Researcher: The target is thiamine phosphate synthase from Echinicola: MKLILISSPNKEKEEIQTMVRLLDHGLYRLHIRKPSWSKAQMEELIEQVPTVYYSKISFHEHHELVHQYGVGGTHFKSDQLICPGSVVTSKSFHKLEDLQESPNAALDYSFISPVFDSISKPGYRQAFTTHKLSEWTAAYKGDLPFQLFALGGITPEHLPYLDSIGFDGAAIMGGIWNGENTEIRLKRFLNYKNTALK

The starting nanobody, numbered sequentially along its chain, is: EVQLVESGGGLVQAGGSLRLSCAASGSISSKRNYRWYRQAPGKQRELVASIYNSRQIYYVDSVKGRFTISRDNAENTLYLQMNSLKPEDTAVYYCWDREHNPIDDYYWGQGTQVTVSS

Here is the predicted structure of the unmutated complex.
């Protein structure tokens, strides 16, 4: 199971330190999602990250900066058309049937969400029963041109189940950023990572 | 390891056609993404078309209806049929191949020049 970290939408205490520490400890990829940030705020953030990590980073917003800084990838929201360049290209989905659409041959990986309910986002309910999800992956996962990542309410305990039904990884946000500092966030990440190896 | 060799490029008049081929050799699996990219002078390399199977094909809007990507699994060969060529299609065309998993194991061809004269 591969692990992706999605940034908090807000500025977080020790945010850069946390990102770098997790990348140093085997985080597969980092997604920067800051829906309300200006281009200048995004530039300030990326300039604080050592360039050795840029190939592992995807931007949700301000895709022009991906080319300008040599960042590794672009991510598209469920309502956006895929506009791939020569970079890693990913997209979010909320309906299983949309994963099978022809233009998705341009993707390298996708998020399907919400897989589980989120405690940190009240009213963010699971979109799929475990039976429906398992049935769908058994029938169709092998025909996807891209890797499939679960997003929404993912805990370490979910990872063996997701692996057993054919997911390639999980994307994590609240489970890391709800830790109050870098050391707590790293400890939580290592718990995900150790459970993903099982 | 996979090796990719492109052929079929050349000079053609606007409105003409070319067929690009990409021969793949080495450790080939049936679960591969094949793509054509192109790079015009002074521009970024762009994705032109991608194919996983007969139902999962992507084309950039500028080539839809004019270009057709296809693959022959028996010959391990990727094709790009380019019809109604325009001067803006002038570029070096690159074959690209990736194993379905992991996403970091991908290969580039050396490129073939396509020049479309007005």
């Amino acid at each position: 199971m591969k692990l992706i970290l999605i940034s908090s939408p807000n500025k977080e205490k020790e945010e850069i330190q946390t990102m770098v520490r997790l990348l140093d400890h085997g985080l597969y990829r980092l997604h920067i999602r800051k829906p309300s940030w200006s281009k200048a705020q995004m530039e300030e953030l990326i300039e604080q990250v050592p360039t050795v990590y840029y190939s592992k980073i995807s931007f949700h917003e301000h895709h022009e900066l991906v080319h300008q800084y040599g960042v590794g990838g672009t991510h598209f929201k469920s309502d956006q058309l895929i506009c791939p360049g020569s970079v890693v290209t990913s997209k979010s989905f909320h309906k299983l049937e949309d994963l099978q659409e022809s233009p998705n041959a341009a993707l390298d990986y996708s998020f399907i969400s919400p897989v589980f309910d989120s405690i940190s986002k009240p009213g963010y309910r699971q979109a799929f029963t475990t039976h429906k999800l398992s049935e769908w992956t058994a029938a169709y996962k092998g025909d996807l041109p891209f890797q499939l990542f679960a997003l929404g309410g993912i805990t370490p305990e979910h990872l063996p189940y997701l692996d057993s039904i054919g997911f390639d990884g999980a994307a994590i946000m609240g489970g890391i950023w709800n830790g109050e500092n870098t050391e707590i966030r790293l400890k939580r990440f290592l718990n995900y990572k150790n459970t993903a190896l099982k | 390891e996979v090796q990719l060799v492109e052929s079929g490029g050349g000079l053609v008049q606007a409105g003409g056609s070319l067929r690009l081929s990409c021969a793949a050799s080495g450790s080939i699996s049936s679960k591969r993404n094949y793509r054509w990219y192109r790079q015009a002078p002074g521009k970024q390399r762009e994705l032109v078309a991608s194919i996983y199977n007969s139902r999962q094909i992507y084309y950039v809007d500028s080539v839809k209806g004019r270009f057709t990507i296809s693959r022959d699994n028996a010959e391990n060969t990727l094709y790009l049929q380019m019809n109604s060529l325009k001067p803006e299609d002038t570029a070096v065309y690159y074959c690209w191949d990736r194993e379905h998993n992991p996403i970091d194991d991908y290969y580039w061809g050396q490129g073939t020049q396509v020049t479309v004269s007005s």

Modeller: All structures and binding outcomes here are computed predictions rather than measurements.

Researcher: What does S50V+Y52K+D104I do?

Modeller: In the binder's CDR2, Ser50 hydrogen-bonds to the backbone of target Ala105, while Tyr52 bonds to that of target Gly142 and lies against Asp143, Leu144 and Pro145. CDR3's Asp104 grazes target Tyr28. Predicted binding is greatly reduced, so the starting design remains the baseline. The mutant has no reliable pose. Losing the serine's hydroxyl or the aromatic ring may matter, but the three effects cannot be separated.

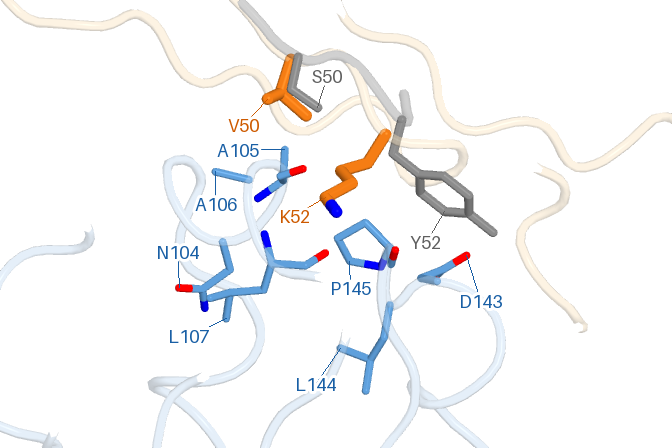
Y52K and S50V are laid onto the earlier pose near target Ala105 and Pro145, with old side chains gray, new ones orange and target residues blue. Each close-up shows one of several predicted models, with close polar atoms joined by dashes; the text goes by what most predictions agree on, which may be fewer bonds.

Researcher: How about H100K, in CDR3?

Modeller: The histidine hydrogen-bonds to the backbone of target Leu144 and rests on Pro145. The mutation is predicted to strengthen binding and joins the baseline. Lysine keeps both contacts, reaches target Phe146 and bonds through its own backbone to target Gln147. Its flexible chain may fit this loop well enough to offset the nearby positive charge of target Lys141.

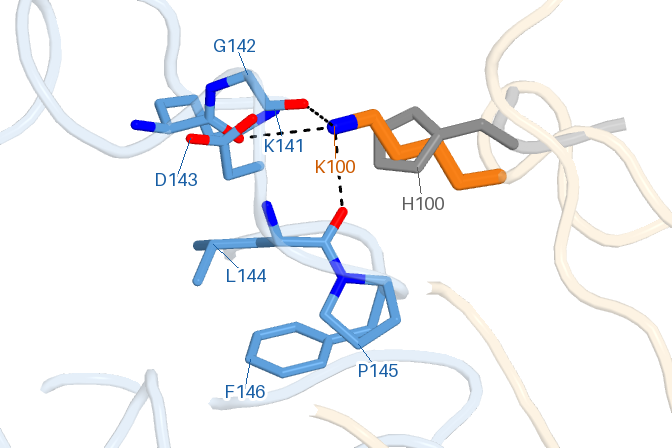
H100K is shown beside the target loop from Lys141 to Phe146.

Researcher: And R35L, in CDR1?

Modeller: The arginine forms a salt bridge with target Asp108 and a hydrogen bond to the backbone of Ala106. Leucine is predicted to be very damaging and is dropped. No dependable pose emerges, plausibly because a short hydrocarbon side chain can supply neither interaction.

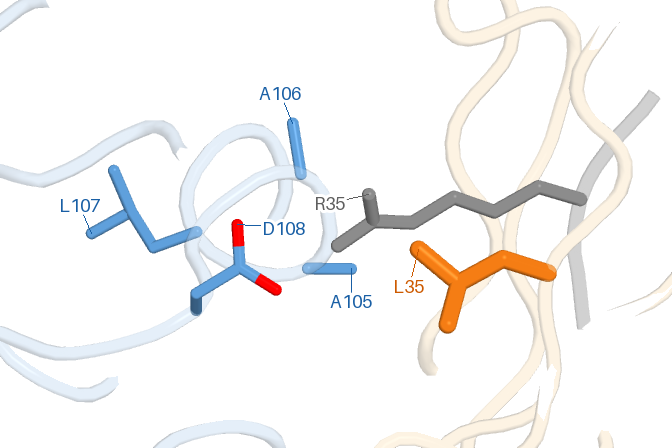
R35L is shown with target Ala105 through Asp108.

Researcher: What happens with Q56F?

Modeller: This CDR2 glutamine touches only target Pro145. Predicted binding is much stronger, and the mutant becomes the baseline. Phenylalanine retains that contact and adds target Gln100, Glu101, Ser102, Asn104 and Ala105. The broad ring probably fills space between that helical stretch and the proline's loop.

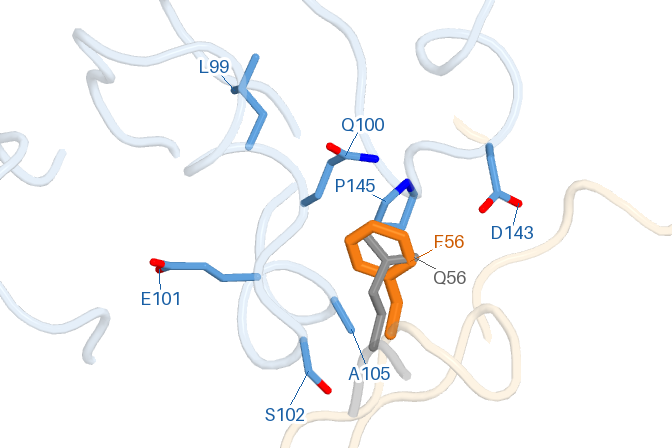
Q56F is shown among target Gln100, Ser102, Ala105 and Pro145.

Researcher: What about I103L?

Modeller: This CDR3 isoleucine sits against target Tyr28. The swap is predicted to be harmless, though it is not kept. Leucine also reaches target Val88, Asp108 and Tyr109, so touching more residues need not bring a gain. Either hydrophobic shape seems to serve.

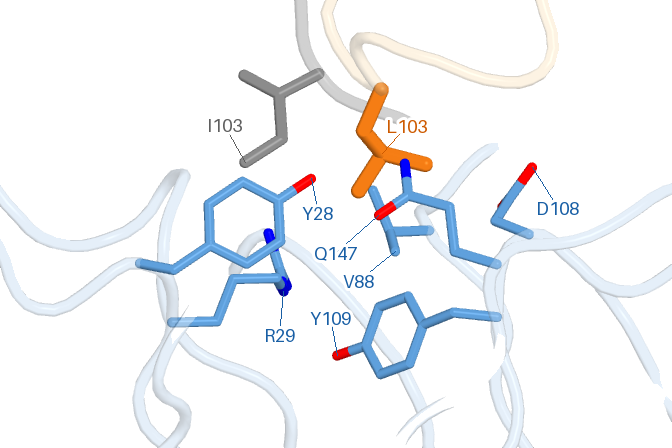
I103L is shown near target Tyr28, Val88, Asp108 and Tyr109.

Researcher: How does Y52F fare?

Modeller: In the baseline, the tyrosine lies along target Asp143, Leu144 and Pro145. Predicted binding is unchanged, and tyrosine stays. Phenylalanine covers the same residues, suggesting that the ring does the work and the hydroxyl is dispensable.

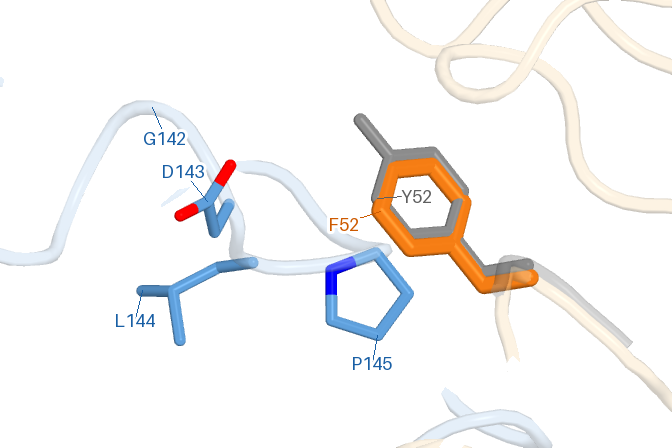
Y52F is shown alongside target Gly142 through Pro145.

Researcher: What follows from R98N?

Modeller: This CDR3 arginine presses against target Asp108 and forms a salt bridge with it. Asparagine is predicted to be tolerated, but is not adopted. It makes no lasting contact, and binder Asn33, Arg35 and Tyr37 each lose an interaction. New hydrogen bonds may compensate, from binder Asn101 to target Gln147 and from binder Asp104 to target Tyr28.

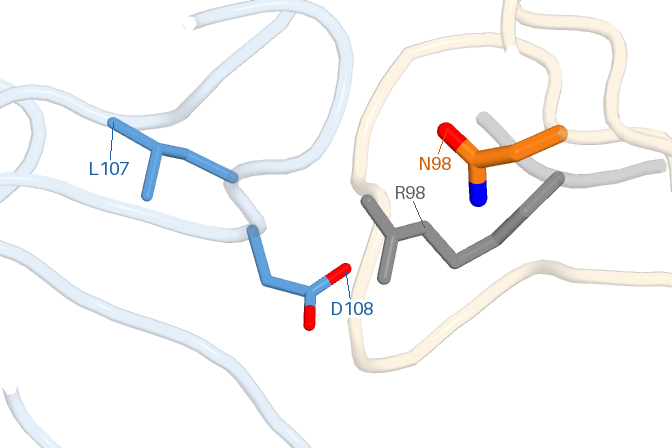
R98N is shown with target Leu107 and Asp108.

Researcher: And N101G, further along CDR3?

Modeller: The asparagine only brushes target Lys2 and Gln147. Predicted binding is essentially unchanged, so the baseline stands. Glycine bonds to target Gln147 through its backbone, and the missing side chain probably contributes little.

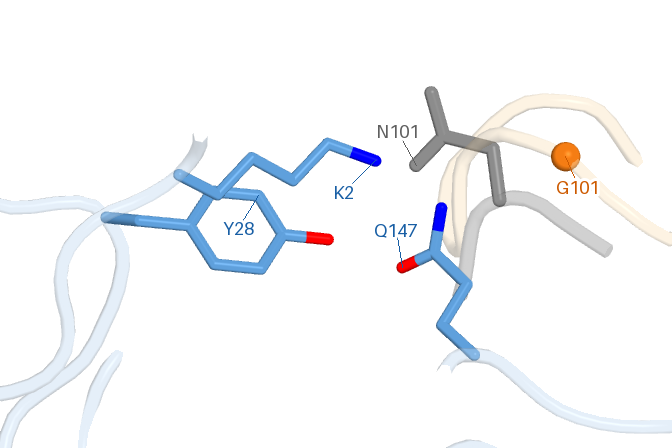
N101G is shown near target Lys2, Tyr28 and Gln147.

Researcher: What does R35Y+Y58V give?

Modeller: Binder Arg35 pairs with target Asp108 and bonds to the backbone of Ala106 and Leu107. CDR2's Tyr58 covers target Pro84, Pro103 and Ala106. The pair is predicted to weaken binding sharply and is discarded. The mutant cannot be placed with confidence. Lost charge pairing and lost ring packing are both possible causes.

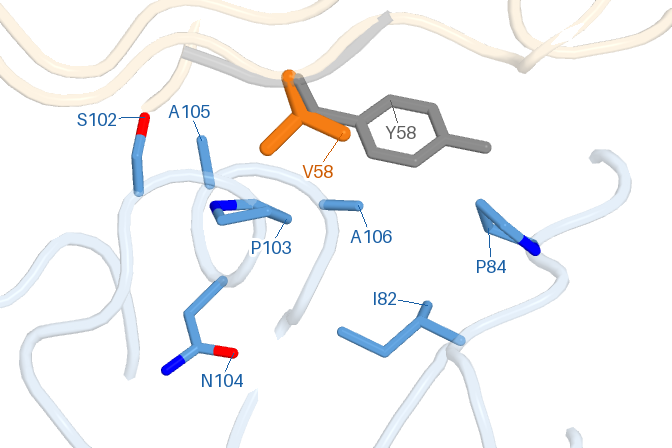
Y58V is laid onto the earlier pose near target Pro84, Pro103 and Ala106.

Researcher: How about R35Y+R55Y?

Modeller: Binder Arg35 starts with those same contacts, while CDR2's Arg55 has a salt bridge to target Asp143 and a bond from its backbone to target Ser102. Predicted binding is far weaker, and neither mutation is kept. Binder Tyr55 loses the salt bridge but holds target Ser102 and bonds to the backbone of Gln100. Binder Tyr35 scarcely reaches target Ala105, and binder Leu47, Ser50 and Phe56 lose packing at target Ala105 or Ala106. That pattern points toward position 35 without isolating it.

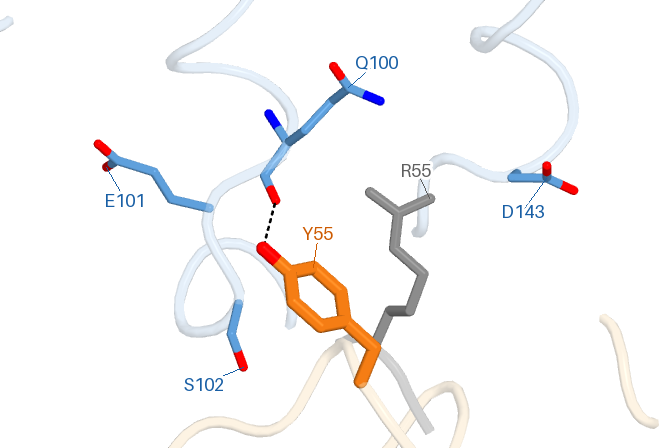
R55Y is shown with target Gln100, Ser102 and Asp143.

Researcher: And R35Y alone?

Modeller: It replaces the arginine holding target Ala106, Leu107 and Asp108. This is predicted to be severely harmful, so arginine stays. Tyrosine merely skims target Ala105, and binder Asn33, Ser50 and Phe56 each lose a contact with that alanine. This mutation could therefore account for both double mutants. As with leucine, the likely problem is losing a positive group that binds an acid and backbone carbonyls at once.

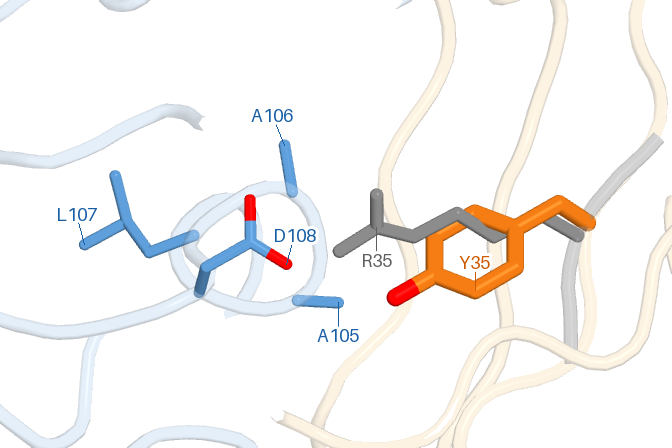
R35Y is shown beside target Ala105 through Asp108.

Researcher: What does I103G do?

Modeller: The isoleucine leans on target Tyr28. With glycine, predicted binding is reduced, and the mutant is set aside. Glycine hardly meets that ring, and binder Asn33 and Lys100 each lose a hydrogen bond, although Asn101 gains one. Since leucine is tolerated, the position probably needs hydrophobic bulk. Glycine may also loosen the loop.

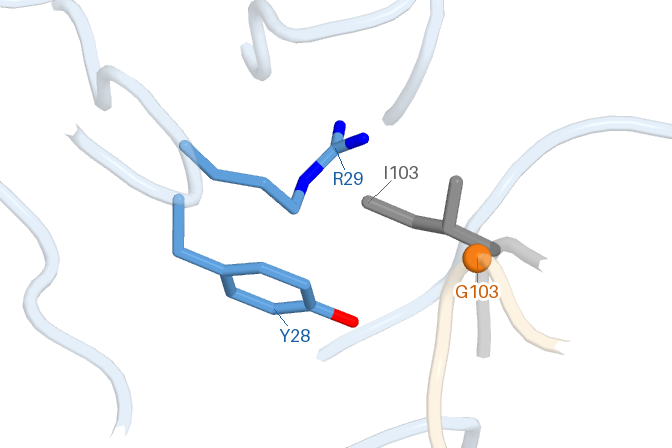
I103G is shown with target Tyr28 and Arg29.

Researcher: What about Y52E+F56L+P102G?

Modeller: Binder Tyr52 lines target Asp143 through Pro145, binder Phe56 spans from that proline to the helix around target Ser102, and CDR3's Pro102 lightly touches target Gln147. The combination is predicted to be highly damaging and is not carried forward. There is no trustworthy pose to inspect. Removing two rings, placing an acid near target Asp143 and making CDR3 more flexible could each contribute.

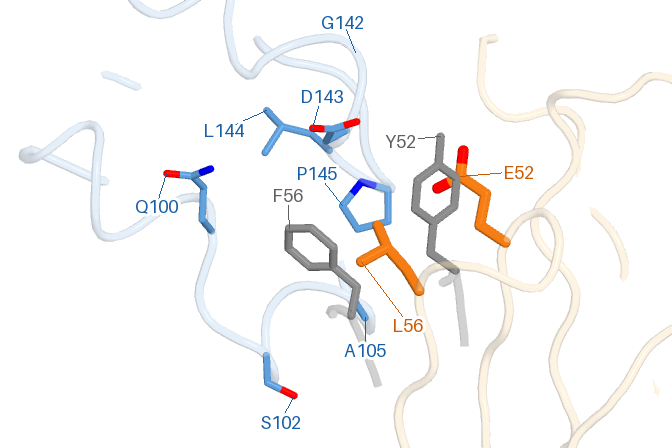
F56L and Y52E are shown near target Ser102, Asp143 and Pro145.

Researcher: How does N33V+Y52F+S54P fare?

Modeller: CDR1's Asn33 hydrogen-bonds to the backbone of target Ala105 and Pro145. Binder Tyr52 rests on target Asp143 through Pro145, and binder Ser54 has no stable contact. Together the mutations are predicted to be advantageous, and all enter the baseline. Valine sits against target Pro145, phenylalanine keeps the tyrosine's contacts, and proline finds no steady partner. Binder Arg35 gains a bond to the backbone of target Ala105, and binder Asn101 one to target Asp168, while binder Phe56 and Arg98 lose some packing. Because Y52F alone is neutral, valine's packing or a stiffer CDR2 may be responsible, but neither is isolated.

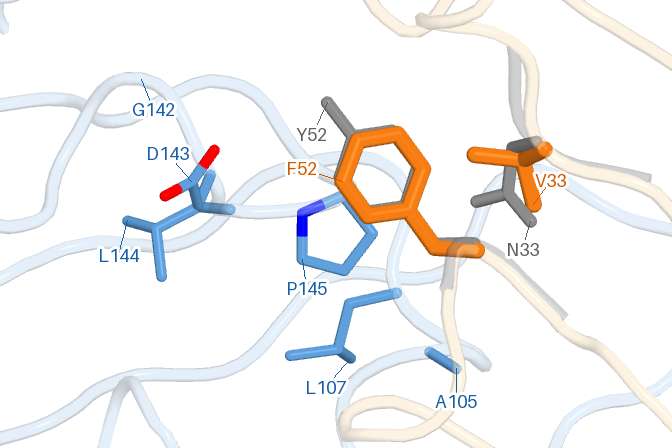
Y52F and N33V are shown with target Ala105, Asp143 and Pro145.

Researcher: And E99D+P102D?

Modeller: Neither CDR3 residue touches the target consistently in this baseline. Predicted binding is improved, and both mutations are kept. Binder Asp99 still has no steady contact, and Asp102 only grazes target Gln147, so direct contacts do not explain the gain. The loop may settle differently: binder Arg98 now bonds to the backbone of target Leu107 and lies against Asp108, and binder Arg35 against target Ala106, while binder Asn101 and Ile103 give up contacts.

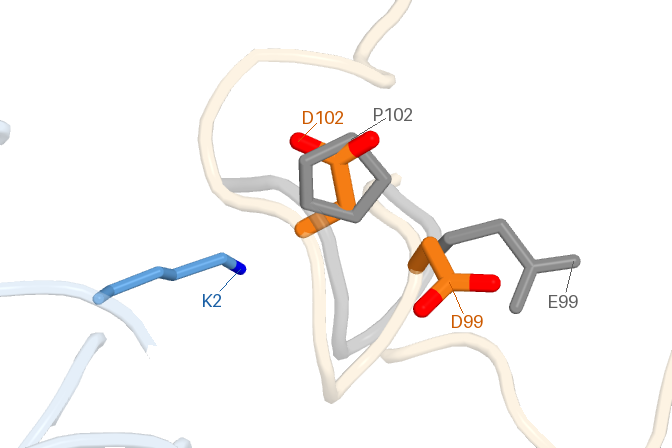
P102D and E99D are shown with target Lys2.

Researcher: Which design comes out best overall?

Modeller: The one carrying N33V+Y52F+S54P+Q56F+E99D+H100K+P102D. Its predicted binding is much stronger than the starting design's, and its interface is modelled with confidence: EVQLVESGGGLVQAGGSLRLSCAASGSISSKRVYRWYRQAPGKQRELVASIFNPRFIYYVDSVKGRFTISRDNAENTLYLQMNSLKPEDTAVYYCWDRDKNDIDDYYWGQGTQVTVSS

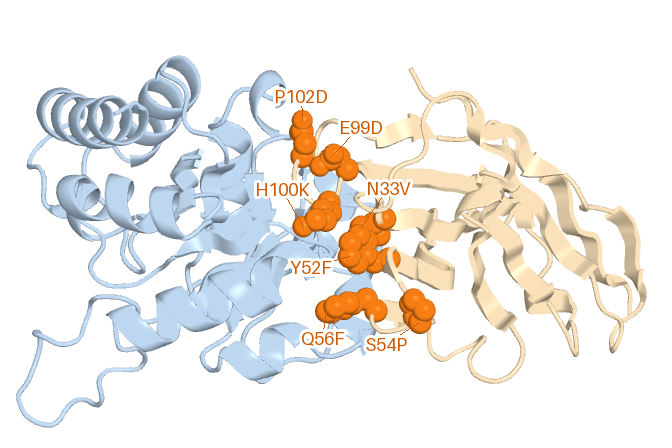
The final complex is shown with the target pale blue, the binder pale orange and side chains differing from the start as orange spheres.

Researcher: What does this target want from a binder?

Modeller: The predictions most clearly favor arginine at binder position 35, pairing with target Asp108 and the backbone just before it, and phenylalanine at 56, bridging target Pro145 and the helix around Ser102. They also favor lysine at 100 along the target's Pro145 loop, and isoleucine or leucine at 103 against target Tyr28. Tyrosine and phenylalanine both suit position 52. Binder Ser50 and Tyr58 seem worth retaining, though the evidence comes only from combined mutations, as it does for Val33, Pro54, Asp99 and Asp102. Binder positions 98 and 101 appear more forgiving.

The predictions argue against leucine or tyrosine at 35, glycine at 103 and, less certainly, a charged residue at 52.